# Designing a minibinder for a bacterial DUF1801 domain-containing protein

Target sequence: MALREIILEFDAEISEAWKYRMPFFLFRQKMFCYLWIDRKTRQPYIGIVEGGKLTHPALIRGSRARMKIIRIEPEKDIPIKTIYNVLEMAQRFYQ

Starting binder: DPYYNPEIEYSLQLLKEVAAIAEKRLAGKSPEAAAKTKKLEETVARLENAPRSDVEGRVNLIIDAIGLLSSVYELAGGKDPEVKKYIDILSQ

The predicted pose of the binder on its target:
Amino acid sequence: MALREIILEFDAEISEAWKYRMPFFLFRQKMFCYLWIDRKTRQPYIGIVEGGKLTHPALIRGSRARMKIIRIEPEKDIPIKTIYNVLEMAQRFYQ
Amino acid sequence: DPYYNPEIEYSLQLLKEVAAIAEKRLAGKSPEAAAKTKKLEETVARLENAPRSDVEGRVNLIIDAIGLLSSVYELAGGKDPEVKKYIDILSQ
Repeated sequence: MALREIILEFDAEISEAWKYRMPFFLFRQKMFCYLWIDRKTRQPYIGIVEGGKLTHPALIRGSRARMKIIRIEPEKDIPIKTIYNVLEMAQRFYQ
Repeated sequence: DPYYNPEIEYSLQLLKEVAAIAEKRLAGKSPEAAAKTKKLEETVARLENAPRSDVEGRVNLIIDAIGLLSSVYELAGGKDPEVKKYIDILSQ
């Protein structure tokens, strides 16, 4: 999946993990983000574990307390710059 | 059961154990630690009562609970080695 490659290429310290039968990405051995599909809209999205600490137009909280998501529109180009801006902001909360 | 997820159940078990430890040893350290411990307990209860079919919702509650636990740990001085071990296991 192109999203997987984009996330892995963001930083060499990011690694993959299957957690809860979901594709998670770890940064400095902690959950950083994950990929999922919204069951209602069938849109892919990137879940940002520390998203609640961030303010960005692309981040949607919904009913979540800690996390926010980036929705990916399947018929449009993947917004790589937007994704990387969010991931860079999120990195600041990891040691 | 097609929705049985041993990782979710293991995280729930650990969260129940550590929420009890946090209530006993950490909540009394400050009013803020007590408030966060109560929110942690409420979040764990919501996770335990959530439908198994709501996989994303259960994972969201686990991640919420880990964040609350980390906040309680830091508010209580950031030194309890047993609670730190739970955070490390849960956060992987």

All structures and effects on binding described here are computed predictions, not measurements.

## 1. What do Ile8→Val, Val59→Trp, Asn60→Gln and Ser91→Tyr do together?

This design scores far below the template, initially the starting binder. In the template, Ile8 and Val59 rest against target Tyr20, Asn60 lies against target Arg64 and Met67, and Ser91 pairs backbones with target Met31. The variant cannot be placed reliably. Tryptophan may overfill the space at 59, but no mutation can be singled out.

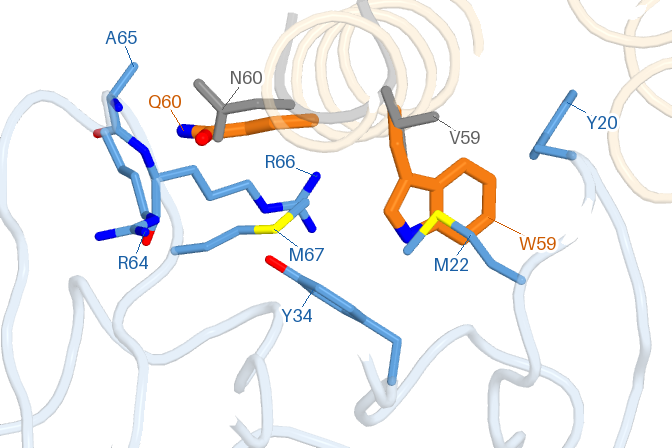
Val59→Trp and Asn60→Gln near target Tyr20, Met22, Arg64 and Met67, with old side chains gray, new ones orange and target residues blue. The close-ups each come from a single predicted structure, whose polar contacts are dashed; the description keeps to bonds found in a majority of the models.

## 2. How do Asp54→Gly and Asp64→Tyr fare?

The calculation disfavors them. Glycine gives up a salt bridge to target Arg39, while tyrosine lies against target Ala65 and Arg66 without aspartate's hydrogen bond to the Arg66 backbone. Either loss could matter, as could binder Ser91 losing its bond to target Met31.

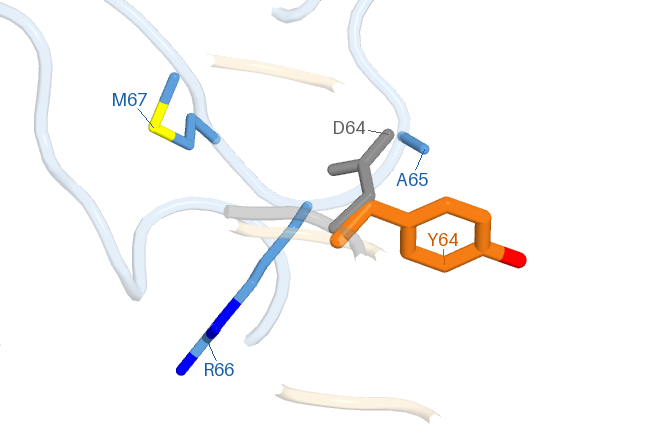
Asp64→Tyr beside target Ala65, Arg66 and Met67.

## 3. What happens with Tyr4→Leu?

The design is predicted to bind more weakly. Both residues hydrogen-bond to target Arg21 through the backbone of this binder loop, so the contacts leave the drop unexplained.

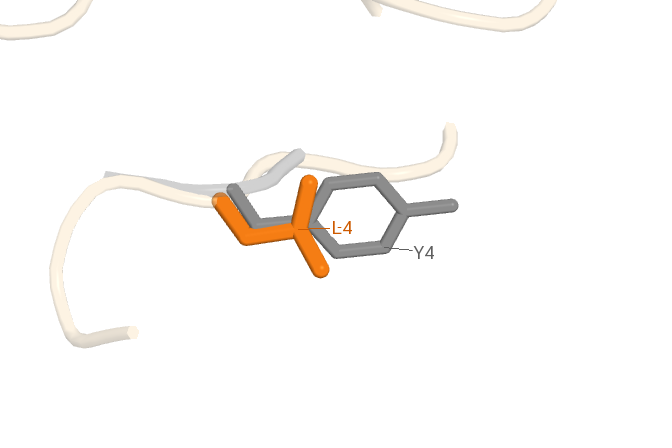
Tyr4→Leu, with no target residue close enough to draw.

## 4. What does Asn60→Tyr change?

It scores below the template. Tyrosine keeps asparagine's packing against target Arg64 and Met67 and adds hydrogen bonds to target Tyr45 and Arg64, but binder Glu7 loses touch with target Lys19. The large ring may shift the fit enough to outweigh its new bonds.

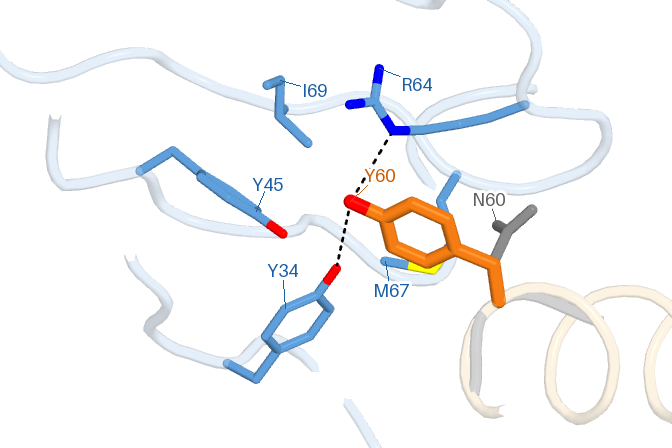
Asn60→Tyr among target Tyr34, Tyr45, Arg64 and Met67.

## 5. How does Tyr4→Phe compare?

It scores level with the template, so Tyr4 stays. The backbone bond to target Arg21 persists. Since leucine does worse here, the aromatic ring seems useful and the hydroxyl dispensable.

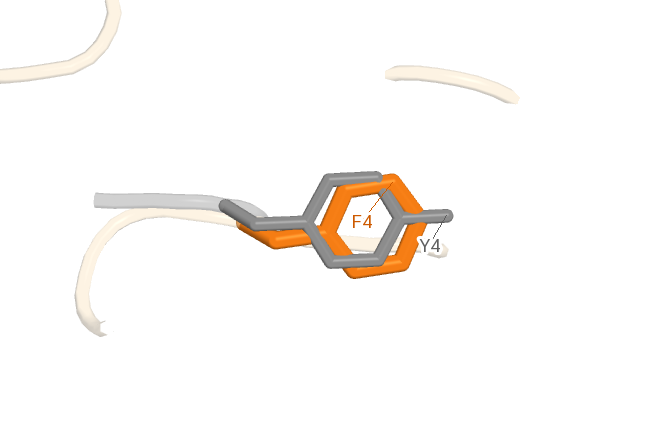
Tyr4→Phe, with no target residue within drawing range.

## 6. What comes of Pro6→Trp, Ile8→Met, Val59→Arg and Asn60→Leu?

The calculation strongly disfavors this design and finds no dependable binding arrangement. Pro6 only grazes target Arg21 in the template, but the other positions all pack at the interface. Arginine probably suits Val59's largely nonpolar site, among target Tyr20, Met22 and Phe24, poorly, though its effect is not isolated.

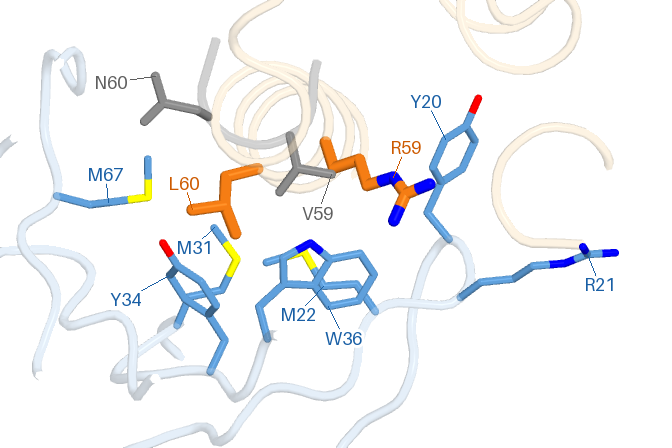
Val59→Arg and Asn60→Leu near target Tyr20, Met22, Tyr34 and Met67.

## 7. What is the effect of Pro2→Arg with Asp64→Ser?

Predicted binding is weaker. Binder Arg2 gains a backbone hydrogen bond to target Arg21, which proline only skims. The shorter, uncharged Ser64 loses the bond to the target's Arg66 backbone, as tyrosine does in design 2, hinting that this bond matters.

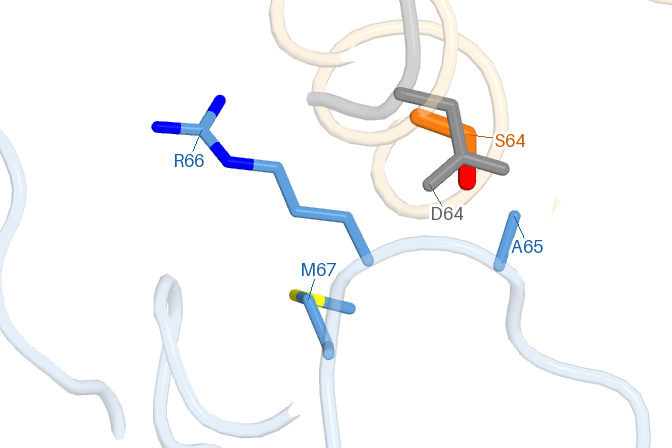
Asp64→Ser beside target Ala65, Arg66 and Met67.

## 8. Where do Ser53→Gly and Leu90→Phe lead?

This design scores far below the template. Gly53 forms a backbone hydrogen bond to target Arg39, which serine only brushes, while Phe90 loses leucine's light contact with target Tyr20 and Met31. Packing also falls away between binder Ser11 and target Tyr20, and between binder Ile63 and target Val49 and Arg66. A looser loop or a bulkier residue in helix 4 could have disturbed the fit.

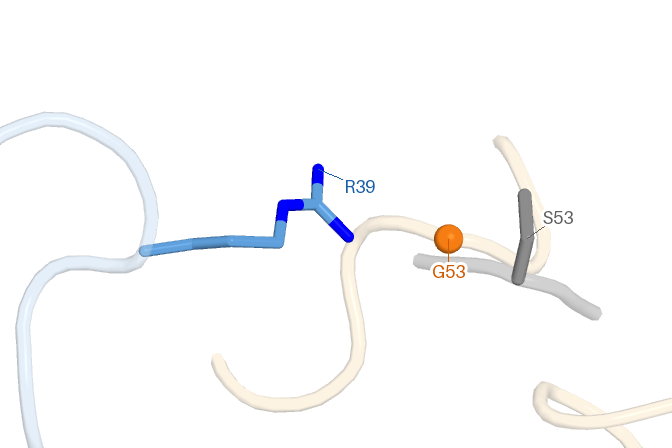
Ser53→Gly next to target Arg39.

## 9. What does Ser70→Met do?

It scores above the template and takes its place. Serine in helix 3 makes no lasting target contact, whereas the longer methionine just reaches target Arg66, and binder Ile63 now also meets target Met31. Methionine's good helix propensity may contribute too.

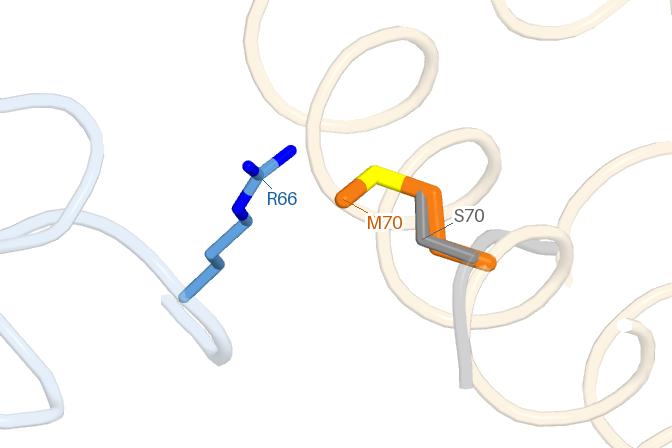
Ser70→Met near target Arg66.

## 10. How do Tyr4→Asp, Asn5→Tyr, Ile63→Phe and Ser91→Val combine?

The design is predicted to bind much more weakly. Asp4 keeps its backbone bond to target Arg21 but has no ring. Tyr5 packs against target Tyr20 and Arg21 without asparagine's hydrogen bond to the Tyr20 backbone. Phe63 gains target Tyr20 but loses packing with Val49 and Arg66, and Val91 no longer pairs backbones with target Met31. The lost hydrogen bonds are plausible causes, though the effects cannot be separated.

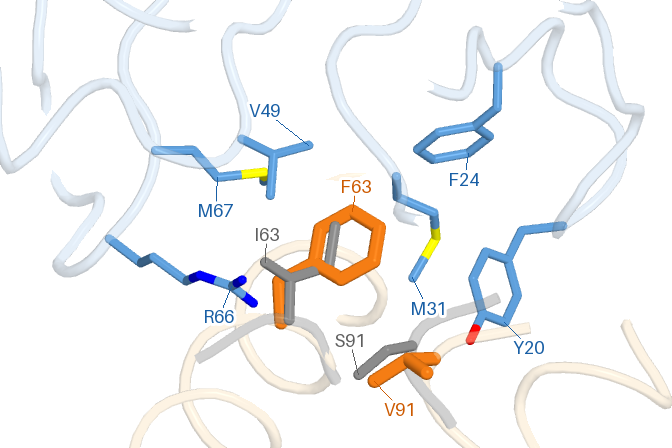
Ile63→Phe and Ser91→Val near target Tyr20, Phe24, Met31 and Met67.

## 11. What follows from Tyr3→Asn and Ile63→Gly?

The calculation favors this design, which becomes the template. Binder position 3 stays clear of the target. Glycine surrenders isoleucine's packing against target Phe24, Met31, Val49, Arg66 and Met67, and its backbone bond to Arg66. Meanwhile, binder Val55 and Glu56 reach target Met22, and binder Asn60 leaves target Met67 and hydrogen-bonds to Tyr34. Removing bulk may let helix 3 settle better, although Asn3 could also contribute.

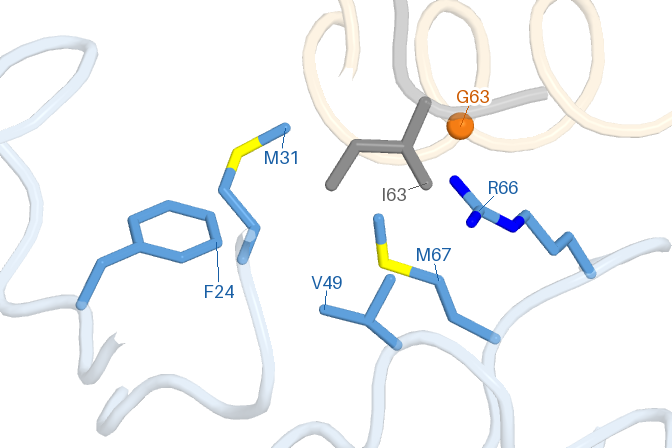
Ile63→Gly facing target Phe24, Met31, Val49, Arg66 and Met67.

## 12. What about Asp88→Gln?

The prediction is essentially unchanged, and the template stays. Removing this charge in helix 4 ends a faint contact with target Lys30, and binder Asn60 loses a hydrogen bond to target Arg64. Neither appears essential.

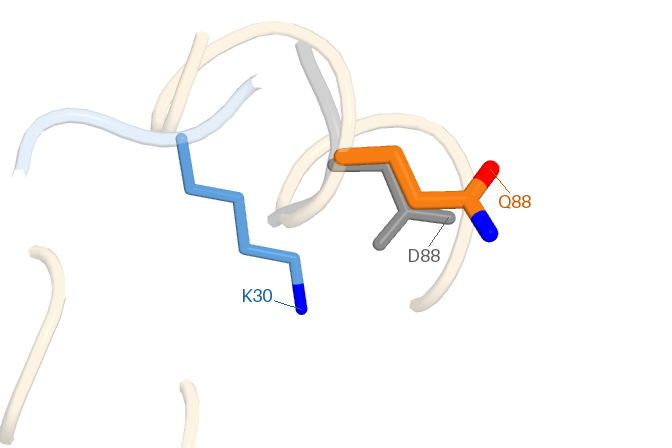
Asp88→Gln near target Lys30.

## 13. How do Ile8→Gln and Asp64→His perform?

They score far below the template, with no credible placement on the target. Polar glutamine replaces the nonpolar side chain against target Tyr20, and histidine replaces the carboxylate that bonds to the backbone of target Ala65 and Arg66. Either could be responsible.

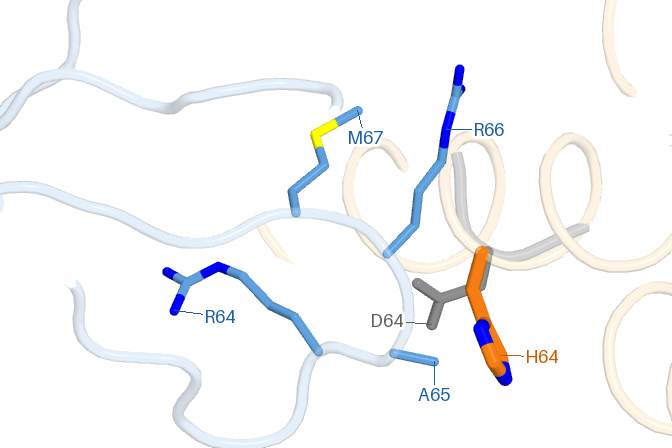
Asp64→His, laid onto the template's pose, beside target Arg64, Ala65, Arg66 and Met67.

## 14. What happens with Ser11→Gly?

Much weaker binding is predicted. Serine both packs against and hydrogen-bonds to target Tyr20, and glycine does neither. Binder Asn5 gains contact with target Arg21, while binder Asn60 loses its bond to target Arg64, a loss tolerated in design 12. The missing hydroxyl is therefore a likelier cause, perhaps along with glycine loosening helix 1.

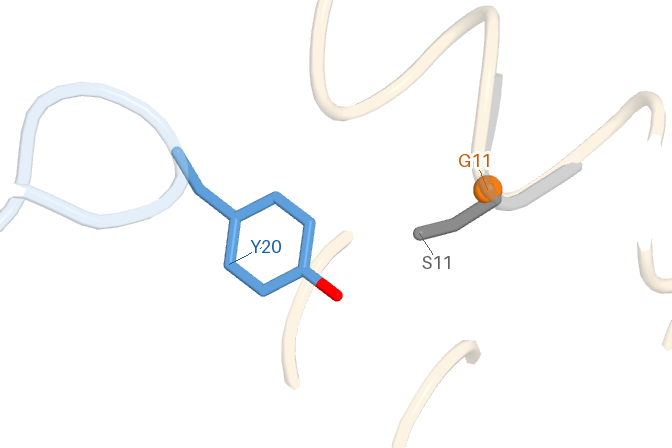
Ser11→Gly beside target Tyr20.

## 15. What do Tyr10→Arg and Val55→Ile change?

The design scores about the same as the template, and neither mutation is kept. Binder position 10 has no steady target contact either way, and isoleucine packs against target Met22 as valine does.

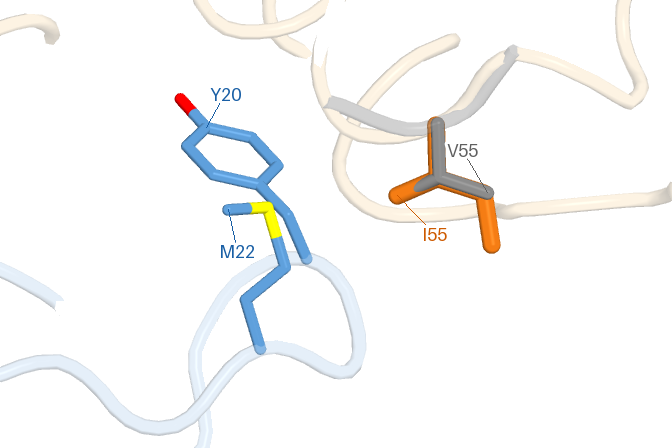
Val55→Ile near target Tyr20 and Met22.

## 16. How do Glu9→Gln, Val44→Ile, Val55→Ile and Ile66→Val fare?

This design is predicted to bind more tightly and becomes the template. Binder positions 9 and 44 remain out of contact, Ile55 still meets target Met22, and binder Val66 grazes target Arg66 as isoleucine does. These contacts do not explain the gain, and Val55→Ile brings none when paired with Tyr10→Arg. Subtle changes in the binder's own packing or charge are possible reasons.

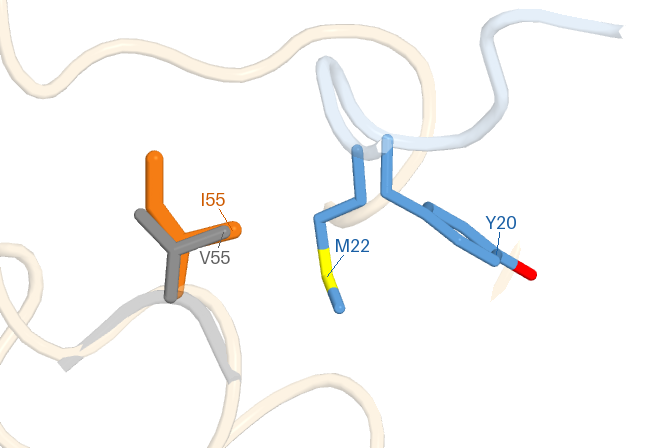
Val55→Ile alongside target Tyr20 and Met22.

## What does this target want from a binder?

Design 16 is the best overall, scoring far above the start with a confidently modelled interface. It carries Tyr3→Asn, Glu9→Gln, Val44→Ile, Val55→Ile, Ile63→Gly, Ile66→Val and Ser70→Met.

Final binder: DPNYNPEIQYSLQLLKEVAAIAEKRLAGKSPEAAAKTKKLEETIARLENAPRSDIEGRVNLIGDAVGLLMSVYELAGGKDPEVKKYIDILSQ

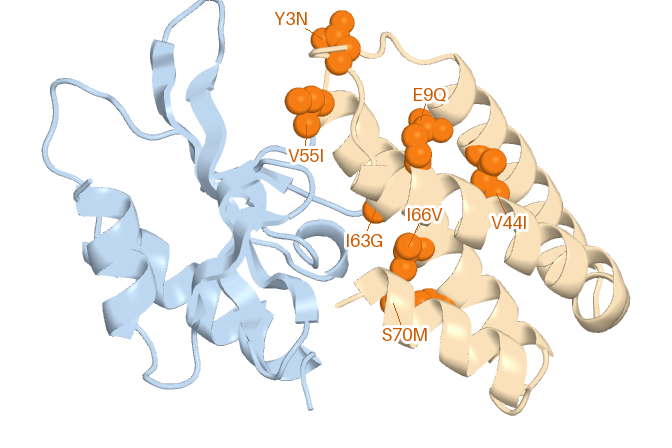
The final complex, with the target pale blue, the binder pale orange and side chains that differ from the start as orange spheres.

The predictions favor a binder that surrounds target Tyr20, with nonpolar Ile8, Val59 and Ile62 for packing and polar Asn5, Glu7 and Ser11 for hydrogen bonds. Ser11 has the clearest support, since its replacement is tested alone.

Along helix 3, the favored design has a branched nonpolar residue at 55 against target Met22. Acidic Glu56 bonds to target Tyr34, Tyr45 and Arg64, compact Asn60 to Tyr34 and Arg64, and Asp64 to the backbone of Ala65 and Arg66. Methionine is preferred to serine at binder position 70, and glycine at 63 is favored in combination with Asn3. Near the binder's ends, the calculation prefers an aromatic residue at 4 and retains backbone bonds from Ser91 and Gln92 to target Met31 and Lys19.

The predictions argue against glycine at 11, leucine at 4 and tyrosine at 60. Replacing Ile8, Val59, Asp64 or Ser91 is also disfavored each time, though always alongside other mutations, so those cautions are less certain.